User: What chemical problem does this site on a DUF2283 domain-containing protein from Methanobacterium pose for an antibody Fv?

Target: MINKKPEKMGMEYDLKNDSLFLYKKDKTNYNESIEIGEDFILDFDENSVPISFEMLDVSKILGVKKFSVKNLKKLSGVIGISKDSIRIKLEFIVPAHREKLKKPVLFEVPNDFNLPNTITNLDLAKA

Starting Fv: VH: QVQLQQSGSELVRPGASVKLSCKASGYTFTDFDMHWVKQRPGQGLEWIGTIDPEDGEAYYDEKFKNKATLTVDTSSSTAFMQLSSLTSEDSAVYFCTRHSFLYFDEDDFNYWGQGTLVTVSA VL: QAVVTQESALTTSPGETVTLTCRSSTGAGRGVVAVNWVQEKPDHFFTGLIGDFSYRLPGVPARFSGSLIGHKAALTITGAQTEDESVYFCALYNGYQWVFGGGTKLTVL

A model of the two together, with the target as the first chain:
């Protein structure tokens, strides 16, 4: 049985600019980036494998305060590249007042980049 | 072969509480959220809420925050919904259904329990 | 409070193409994250058809397709068959909760 285990990603949140950067913790050879709409930049290595991404206007997209993004409890995601489309699905768990909020985000663009089919699962690594 | 087996029909009096169960099999219980949905006769579907079996956190539609309580027992792969302070408006068929936003191929409300009829009568 | 609207009933004939629509009072813009389509057959037999706006679930016949047309979600059945006579629900995730539509009763005569 094939089990798709998530990549454990590092995270940096730039509070001032409201941008979130997730990256593979292992050494990688960056090659190119693509823009996924106005709010995502997806980075690839020389083998066309996703290695990092940047999400812009995160607190605005989630409809929460920046402090909630800074103190997020969990982040899981999947990046799917098919012949027709590139999809990024993210699921944030953030604090808001005395609650936890689950905030899914989906972004999709046509695969006009001739990228090979892949599925990359990711989780935010702890400590 | 994913299966969701719900508990049997309930006939209850107004003001009482009832606890419905949904036993999951054929998949890793903690990989998917469990959703609960209400259907009254001749009506559409109402989403009640969801629970994440991995951490036990539940999220509710505002209309159901003071009506429903969702829990799980991961050792038995069973989800529960307790309905409190029952009135005639709570008479309905209640379904559990599996969903995970983060899977592309095995989610999206594709598997449903058979439904549990709750009848609230004086 | 978001409301999801579907046609209450539609009638088609075998071999015809029919499109069911689903719209939210808040629109299908940046705040709608997912659209799913579910089929109910007699005796409360529910199965999923479409996830993520357009993704056809495993085992779903190719005549079913999901799409976005403007600010509405659409389910199209190309070449309807008599067994497609069912009630079809859409479900929208608006960033805070799922909201189901009232369902469209499809009759195939």
């Amino acid at each position: 049985m094939i089990n798709k285990k998530p990549e454990k990603m590092g995270m940096e949140y730039d509070l001032k600019n409201d941008s979130l950067f997730l990256y593979k913790k292992d050494k990688t050879n960056y090659n190119e980036s693509i823009e996924i709409g106005e709010d995502f930049i997806l980075d690839f290595d020389e083998n066309s494998v996703p290695i990092s991404f940047e999400m812009l206007d995160v607190s605005k997209i989630l409809g929460v305060k920046k402090f909630s993004v800074k103190n997020l409890k969990k982040l899981s995601g999947v990046i799917g590249i098919s012949k027709d489309s590139i999809r990024i699905k993210l699921e944030f768990i953030v604090p808001a007042h005395r609650e936890k909020l689950k905030k899914p985000v989906l972004f999709e663009v046509p695969n006009d980049f001739n990228l090979p089919n892949t599925i990359t699962n990711l989780d935010l690594a702890k400590a | 072969q994913v299966q969701l087996q719900q508990s049997g029909s309930e006939l209850v009096r107004p003001g009482a509480s009832v606890k419905l169960s949904c036993k999951a099999s054929g998949y890793t219980f903690t990989d998917f959220d469990m959703h609960w949905v209400k259907q009254r006769p001749g009506q559409g579907l109402e989403w009640i809420g969801t629970i994440d079996p991995e951490d036990g956190e539940a999220y509710y539609d505002e209309k159901f925050k003071n009506k429903a309580t969702l829990t799980v027992d991961t050792s038995s792969s069973t989800a529960f919904m307790q309905l409190s302070s029952l009135t005639s408006e709570d008479s309905a068929v209640y379904f559990c259904t599996r969903h995970s936003f983060l899977y592309f191929d095995e989610d999206d409300f594709n598997y449903w329990g058979q439904g549990t009829l709750v009848t609230v009568s004086a | 409070q978001a409301v999801v609207t579907q046609e209450s009933a539609l009638t088609t004939s075998p071999g015809e193409t029919v499109t069911l629509t689903c719209r939210s009072s808040t629109g299908a813009g940046r705040g709608v994250v997912a659209v799913n389509w579910v089929q109910e057959k007699p005796d409360h037999f529910f199965t999923g058809l479409i996830g993520d706006f357009s993704y056809r679930l495993p085992g779903v016949p190719a005549r079913f397709s999901g799409s976005l047309i403007g600010h509405k979600a659409a389910l199209t059945i190309t070449g309807a068959q008599t067994e497609d006579e069912s009630v079809y629900f859409c479900a929208l995730y608006n960033g805070y909760q799922w909201v189901f539509g009232g369902g469209t009763k499809l009759t195939v005569l």

Reply: Its strands mix hydrophobic side chains with lysines, arginine and glutamates, so a binder must cover greasy patches while accommodating the charges beside them. All structures and binding outcomes here are computed, and none has been measured. Numbering is sequential along each chain; binder residues carry VH or VL, and unlabelled residues are the target's.

User: VH F104, in CDR-H3, lies against V78, I79, G80, R87 and K89. Does VH F104→M leave affinity intact?

Reply: Predicted affinity actually increases, making this mutant the incumbent, the best design so far. Methionine keeps all those contacts except I79. Its flexible chain may fit between R87 and K89 more easily than a rigid ring.

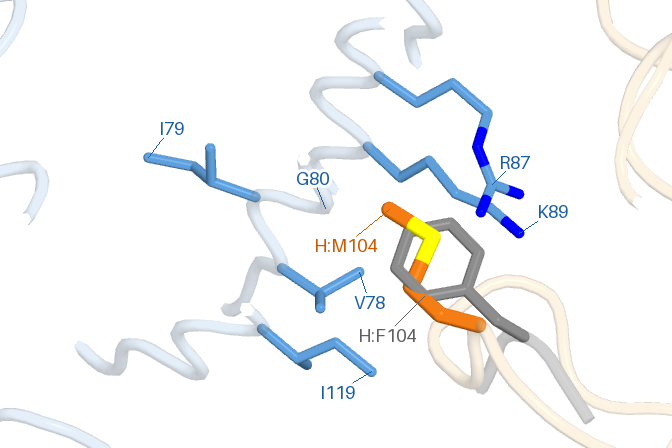
VH F104→M near V78, R87 and K89, with the old side chain gray, the new orange and target residues blue. Throughout, dashed lines are the polar contacts of just the one model drawn; a bond that most other predictions lack is treated as absent in the text.

User: VL A34, in CDR-L1, only grazes L106. Does VL A34→I reduce binding?

Reply: No, predicted binding increases, and the mutation is kept. Isoleucine reaches P104, V105 and L106, probably filling hydrophobic space that alanine leaves empty. The pose also shifts, adding salt bridges from VH K65 to E99 and VH E106 to K89, which may contribute.

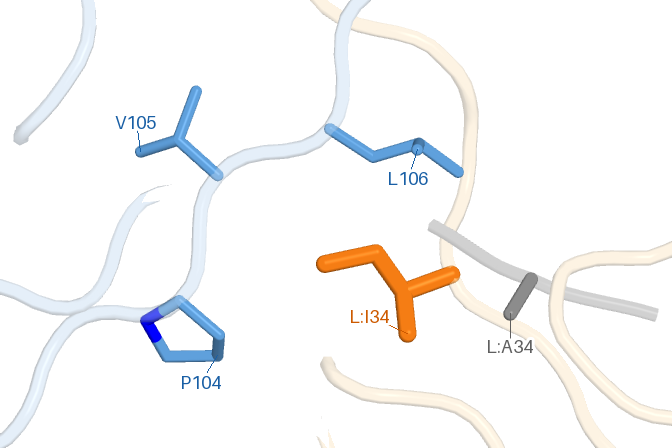
VL A34→I beside P104, V105 and L106.

User: VL Y55, in CDR-L2, brushes R87. Is the VL Y55→H mutant a weaker or stronger partner?

Reply: Stronger, the prediction suggests, so it becomes the incumbent. Histidine rests against R87 and E108 and hydrogen-bonds to the latter; the smaller polar ring seems to suit this charged pair. VH D105 gains a salt bridge to R87, while VH E106 loses its bridge to K89.

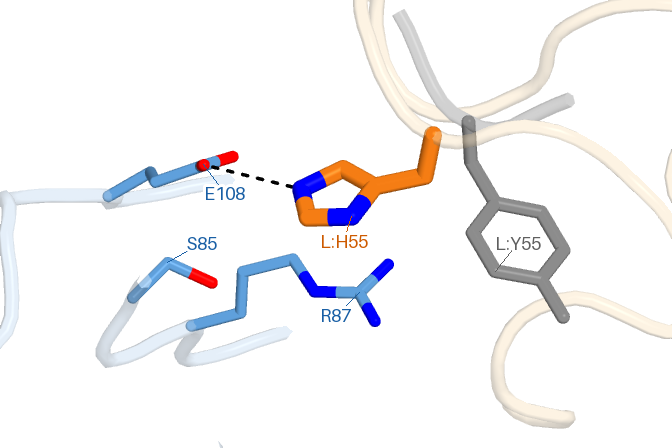
VL Y55→H with S85, R87 and E108.

User: In CDR-H3, VH H99 has no steady target contact and VH E106 skims I2. Does VH H99→Y + VH E106→Q hold on more tightly?

Reply: Seemingly yes, in the model, and both are carried forward. Neither gains a contact, so the interface does not explain the improvement or show which mutation matters.

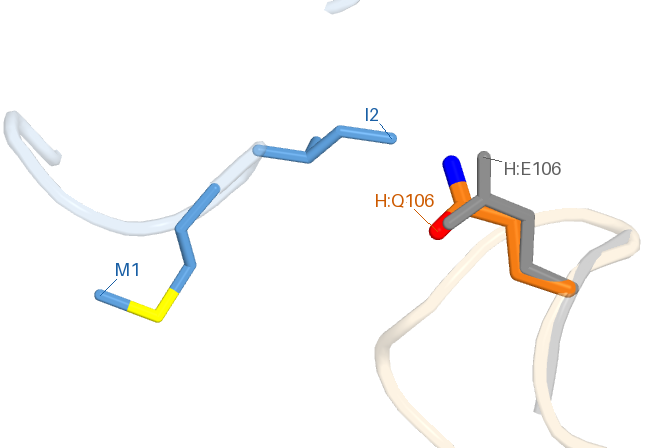
VH E106→Q near M1 and I2.

User: VH D52 forms a salt bridge with K102, while VL D52 bridges R87 and K89 and touches L106. Does VH D52→L + VL D52→P leave affinity intact?

Reply: No, predicted affinity drops sharply, and the incumbent stays. Leucine merely grazes K102, and proline L106. Losing both aspartates' salt bridges is the likely cause, though their shares cannot be separated.

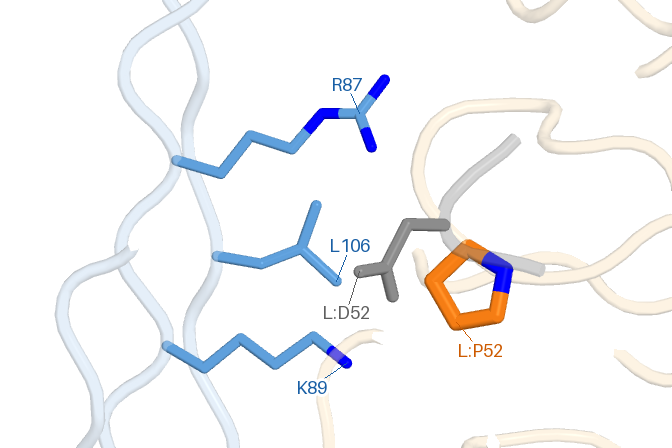
VL D52→P with R87, K89 and L106.

User: VH A58, in CDR-H2, makes no lasting target contact. Does VH A58→T reduce binding?

Reply: No, predicted binding holds, but without a gain the mutation is not kept. Threonine makes no steady contact either, which probably explains the indifference.

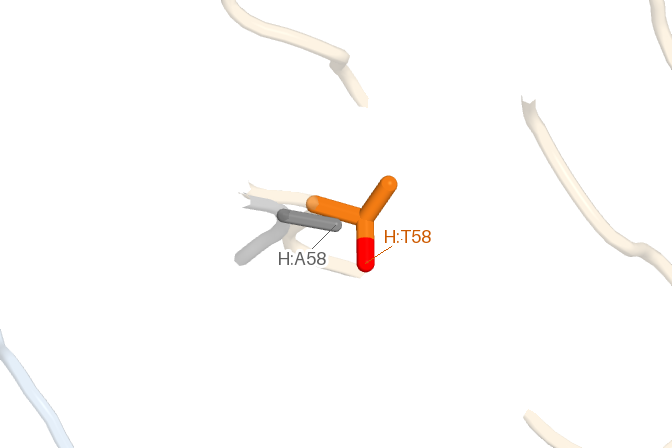
VH A58→T, with no target residue close enough to draw.

User: VH L102 sits on S76, G77, K89 and E91. VL R30 bridges D39 and D57, VL G31 has no steady partner, and VL H55 contacts R87 and E108. Is VH L102→H + VL R30→E + VL G31→I + VL H55→Q weaker or stronger?

Reply: Much weaker, by prediction, so it is discarded. VH H102 contacts P6, S76 and D123, abandoning most of leucine's patch. VL E30 and VL I31 find no steady partners, and VL Q55 lacks the hydrogen bond to E108. Glutamate is presumably unwelcome near two aspartates, but no single mutation can be blamed.

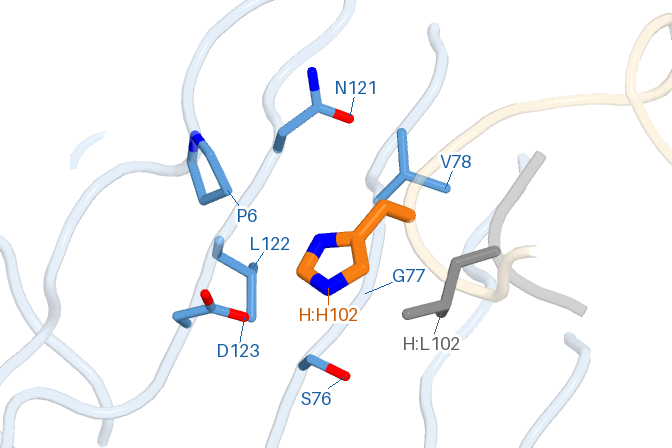
VH L102→H with P6, S76, G77 and D123.

User: VL Y96, in CDR-L3, lightly touches K103, and VH A58 remains clear of the target. Does VH A58→T + VL Y96→F hold on more tightly?

Reply: Seemingly not; its modelled grip stays similar, and the incumbent stands. Threonine stays clear and phenylalanine still just brushes K103, so the hydroxyl appears dispensable.

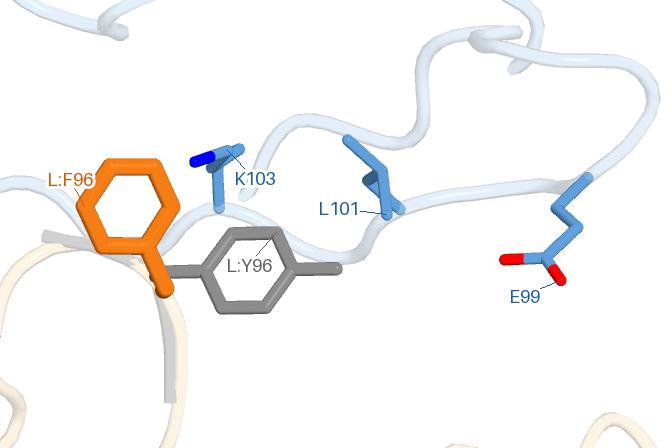
VL Y96→F near E99, L101 and K103.

User: Back at VH L102, against S76, G77, K89 and E91, does VH L102→D alone leave affinity intact?

Reply: No, predicted affinity falls steeply, and leucine stays. No reliable pose emerges, so new contacts are unknown. Aspartate plausibly sacrifices nonpolar packing and puts a negative charge near E91.

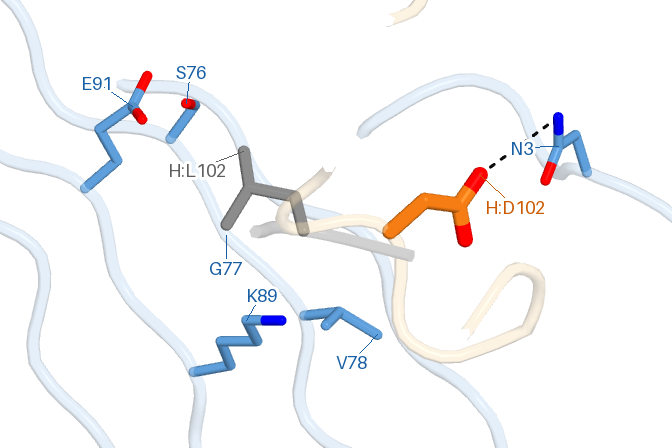
VH L102→D with S76, G77, K89 and E91.

User: VH F101 hydrogen-bonds through its backbone to K89 and lies on K89, L90, P104, V105 and L106. VH D52 bridges K102, VH E54 grazes K74, and VL A28 has no steady contact. Does VH D52→N + VH E54→Y + VH F101→Y + VL A28→G reduce binding?

Reply: Yes, predicted binding falls greatly, and none is kept. VH Y101 retains the backbone bond and adds a hydrogen bond to V105's backbone, but loses packing on L90, V105 and L106. The other three make no steady contact. Lost hydrophobic cover and the missing K102 bridge could both matter.

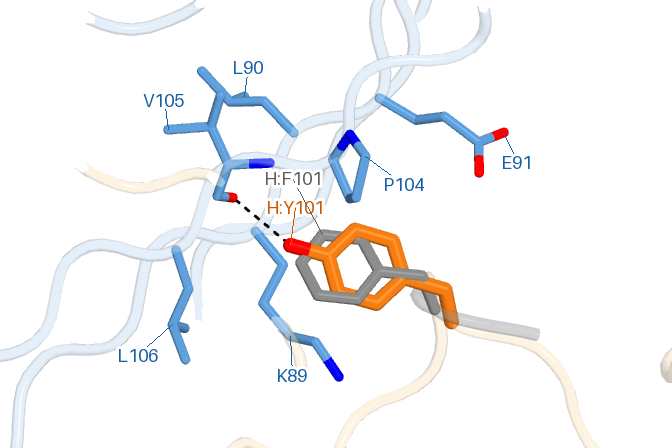
VH F101→Y with K89, E91 and P104 to L106.

User: At that same patch, is VH F101→M alone weaker or stronger?

Reply: Apparently neither, in the model, so phenylalanine remains. Methionine covers K89 and P104 to L106 without the backbone hydrogen bond, suggesting that nonpolar bulk matters more than aromaticity here.

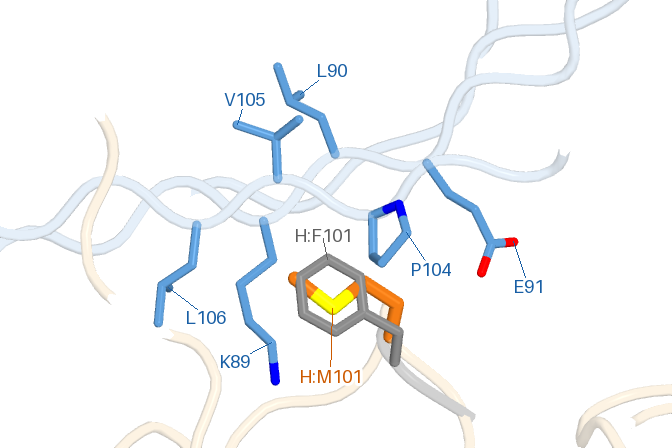
VH F101→M with K89 and P104 to L106.

User: VH Y103 touches N3 and makes a backbone hydrogen bond to K89. VH L102 covers its patch from S76 to E91, and VL R30 and VL D52 make their salt bridges. Does VH L102→I + VH Y103→I + VL R30→K + VL D52→E hold on more tightly?

Reply: Seemingly not; its predicted grip loosens, and it is set aside. Both VL replacements preserve their bridges, although VL E52 comes close to like-charged E108. VH I102 keeps only S76 and G77, and VH I103 just grazes K89. Poorer packing, repulsion or both may be responsible.

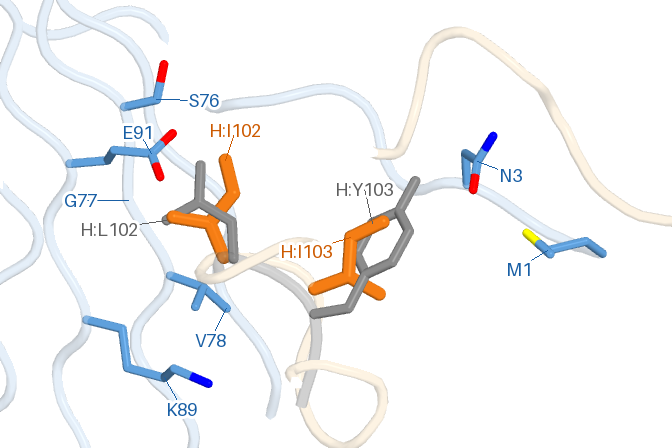
VH L102→I + VH Y103→I with N3, S76, G77 and K89.

User: VH E54 skims K74, VH Y59 rests on K100, L101 and K102, VH F101 covers its hydrophobic patch, and VL D52 bridges R87 and K89. Does VH E54→P + VH Y59→W + VH F101→G + VL D52→K leave affinity intact?

Reply: No, predicted affinity drops heavily, and the incumbent is unchanged. Without a trustworthy pose, reasons are conjecture: glycine removes a central side chain, and lysine would face two positive charges.

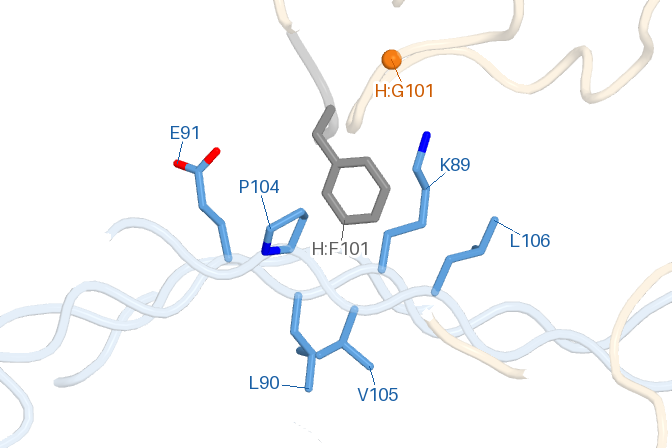
VH F101→G with K89, L90 and P104 to L106.

User: VH E57 grazes K100, VH S100 has no steady contact, VH Y103 contacts N3 and K89, and VL Y96 brushes K103. Does VH E57→D + VH S100→N + VH Y103→F + VL Y96→F reduce binding?

Reply: No, predicted binding increases, and all four enter the incumbent. VH D57 forms a salt bridge with K100, and VH F103 keeps N3 but loses the backbone bond to K89. The other two gain no contacts. The bridge is a plausible contributor, though untested alone.

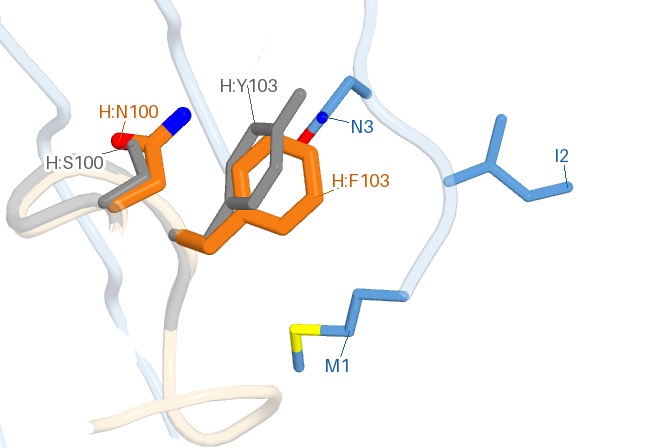
VH Y103→F + VH S100→N near M1, I2 and N3.

User: VL R30 bridges D39 and D57 and leans on I61, while VL F53 lies on L106 and E108. Is VL R30→H + VL F53→Y weaker or stronger?

Reply: Apparently neither, as computed, so neither is adopted. Histidine keeps only I61, while tyrosine retains L106 and hydrogen-bonds to E108. That bond and a new bridge from VH E54 to K74 may offset the lost bridges, or those may matter little.

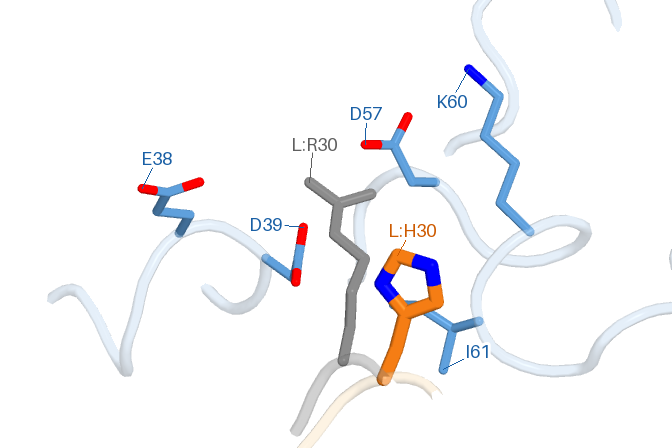
VL R30→H with D39, D57 and I61.

User: VL V32 shares a backbone hydrogen bond with L106 and lies against L106, F107 and E108. Does VL V32→F hold on more tightly?

Reply: Seemingly not; the predicted grip stays similar, and valine remains. Phenylalanine makes the same contacts, and a bond between backbones presumably gains little from a larger side chain.

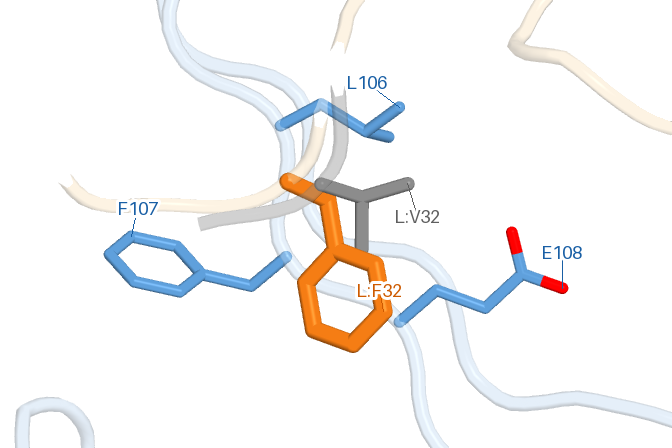
VL V32→F with L106, F107 and E108.

User: Which design is best overall, and what does this target want?

Reply: The incumbent, which is predicted to bind far better than the start. It carries VH E57→D + H99→Y + S100→N + Y103→F + F104→M + E106→Q, and VL A34→I + Y55→H + Y96→F.

Final Fv: VH: QVQLQQSGSELVRPGASVKLSCKASGYTFTDFDMHWVKQRPGQGLEWIGTIDPEDGDAYYDEKFKNKATLTVDTSSSTAFMQLSSLTSEDSAVYFCTRYNFLFMDQDDFNYWGQGTLVTVSA VL: QAVVTQESALTTSPGETVTLTCRSSTGAGRGVVIVNWVQEKPDHFFTGLIGDFSHRLPGVPARFSGSLIGHKAALTITGAQTEDESVYFCALYNGFQWVFGGGTKLTVL

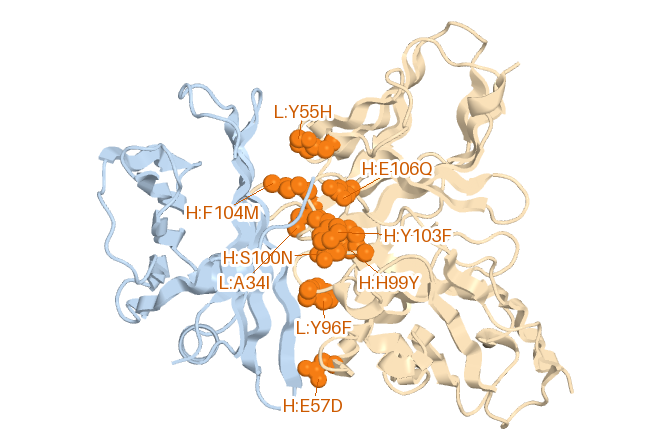
The final complex, target pale blue and binder pale orange, with side chains changed from the start as orange spheres.

The predictions favor a nonpolar center: phenylalanine or methionine at VH 101 and isoleucine at VL 34 over P104 to L106, leucine at VH 102 across S76 to V78 and K89 to E91, and methionine at VH 104 beside V78 and R87. Around it, they favor histidine at VL 55 for E108 and, on the evidence of combined mutations, aspartates at VL 52 for R87 and K89, VH 52 for K102 and VH 57 for K100.

They argue against aspartate at VH 102 and, less directly, against stripping the side chain from VH 101, removing the aspartates at either position 52, or placing like charges face to face.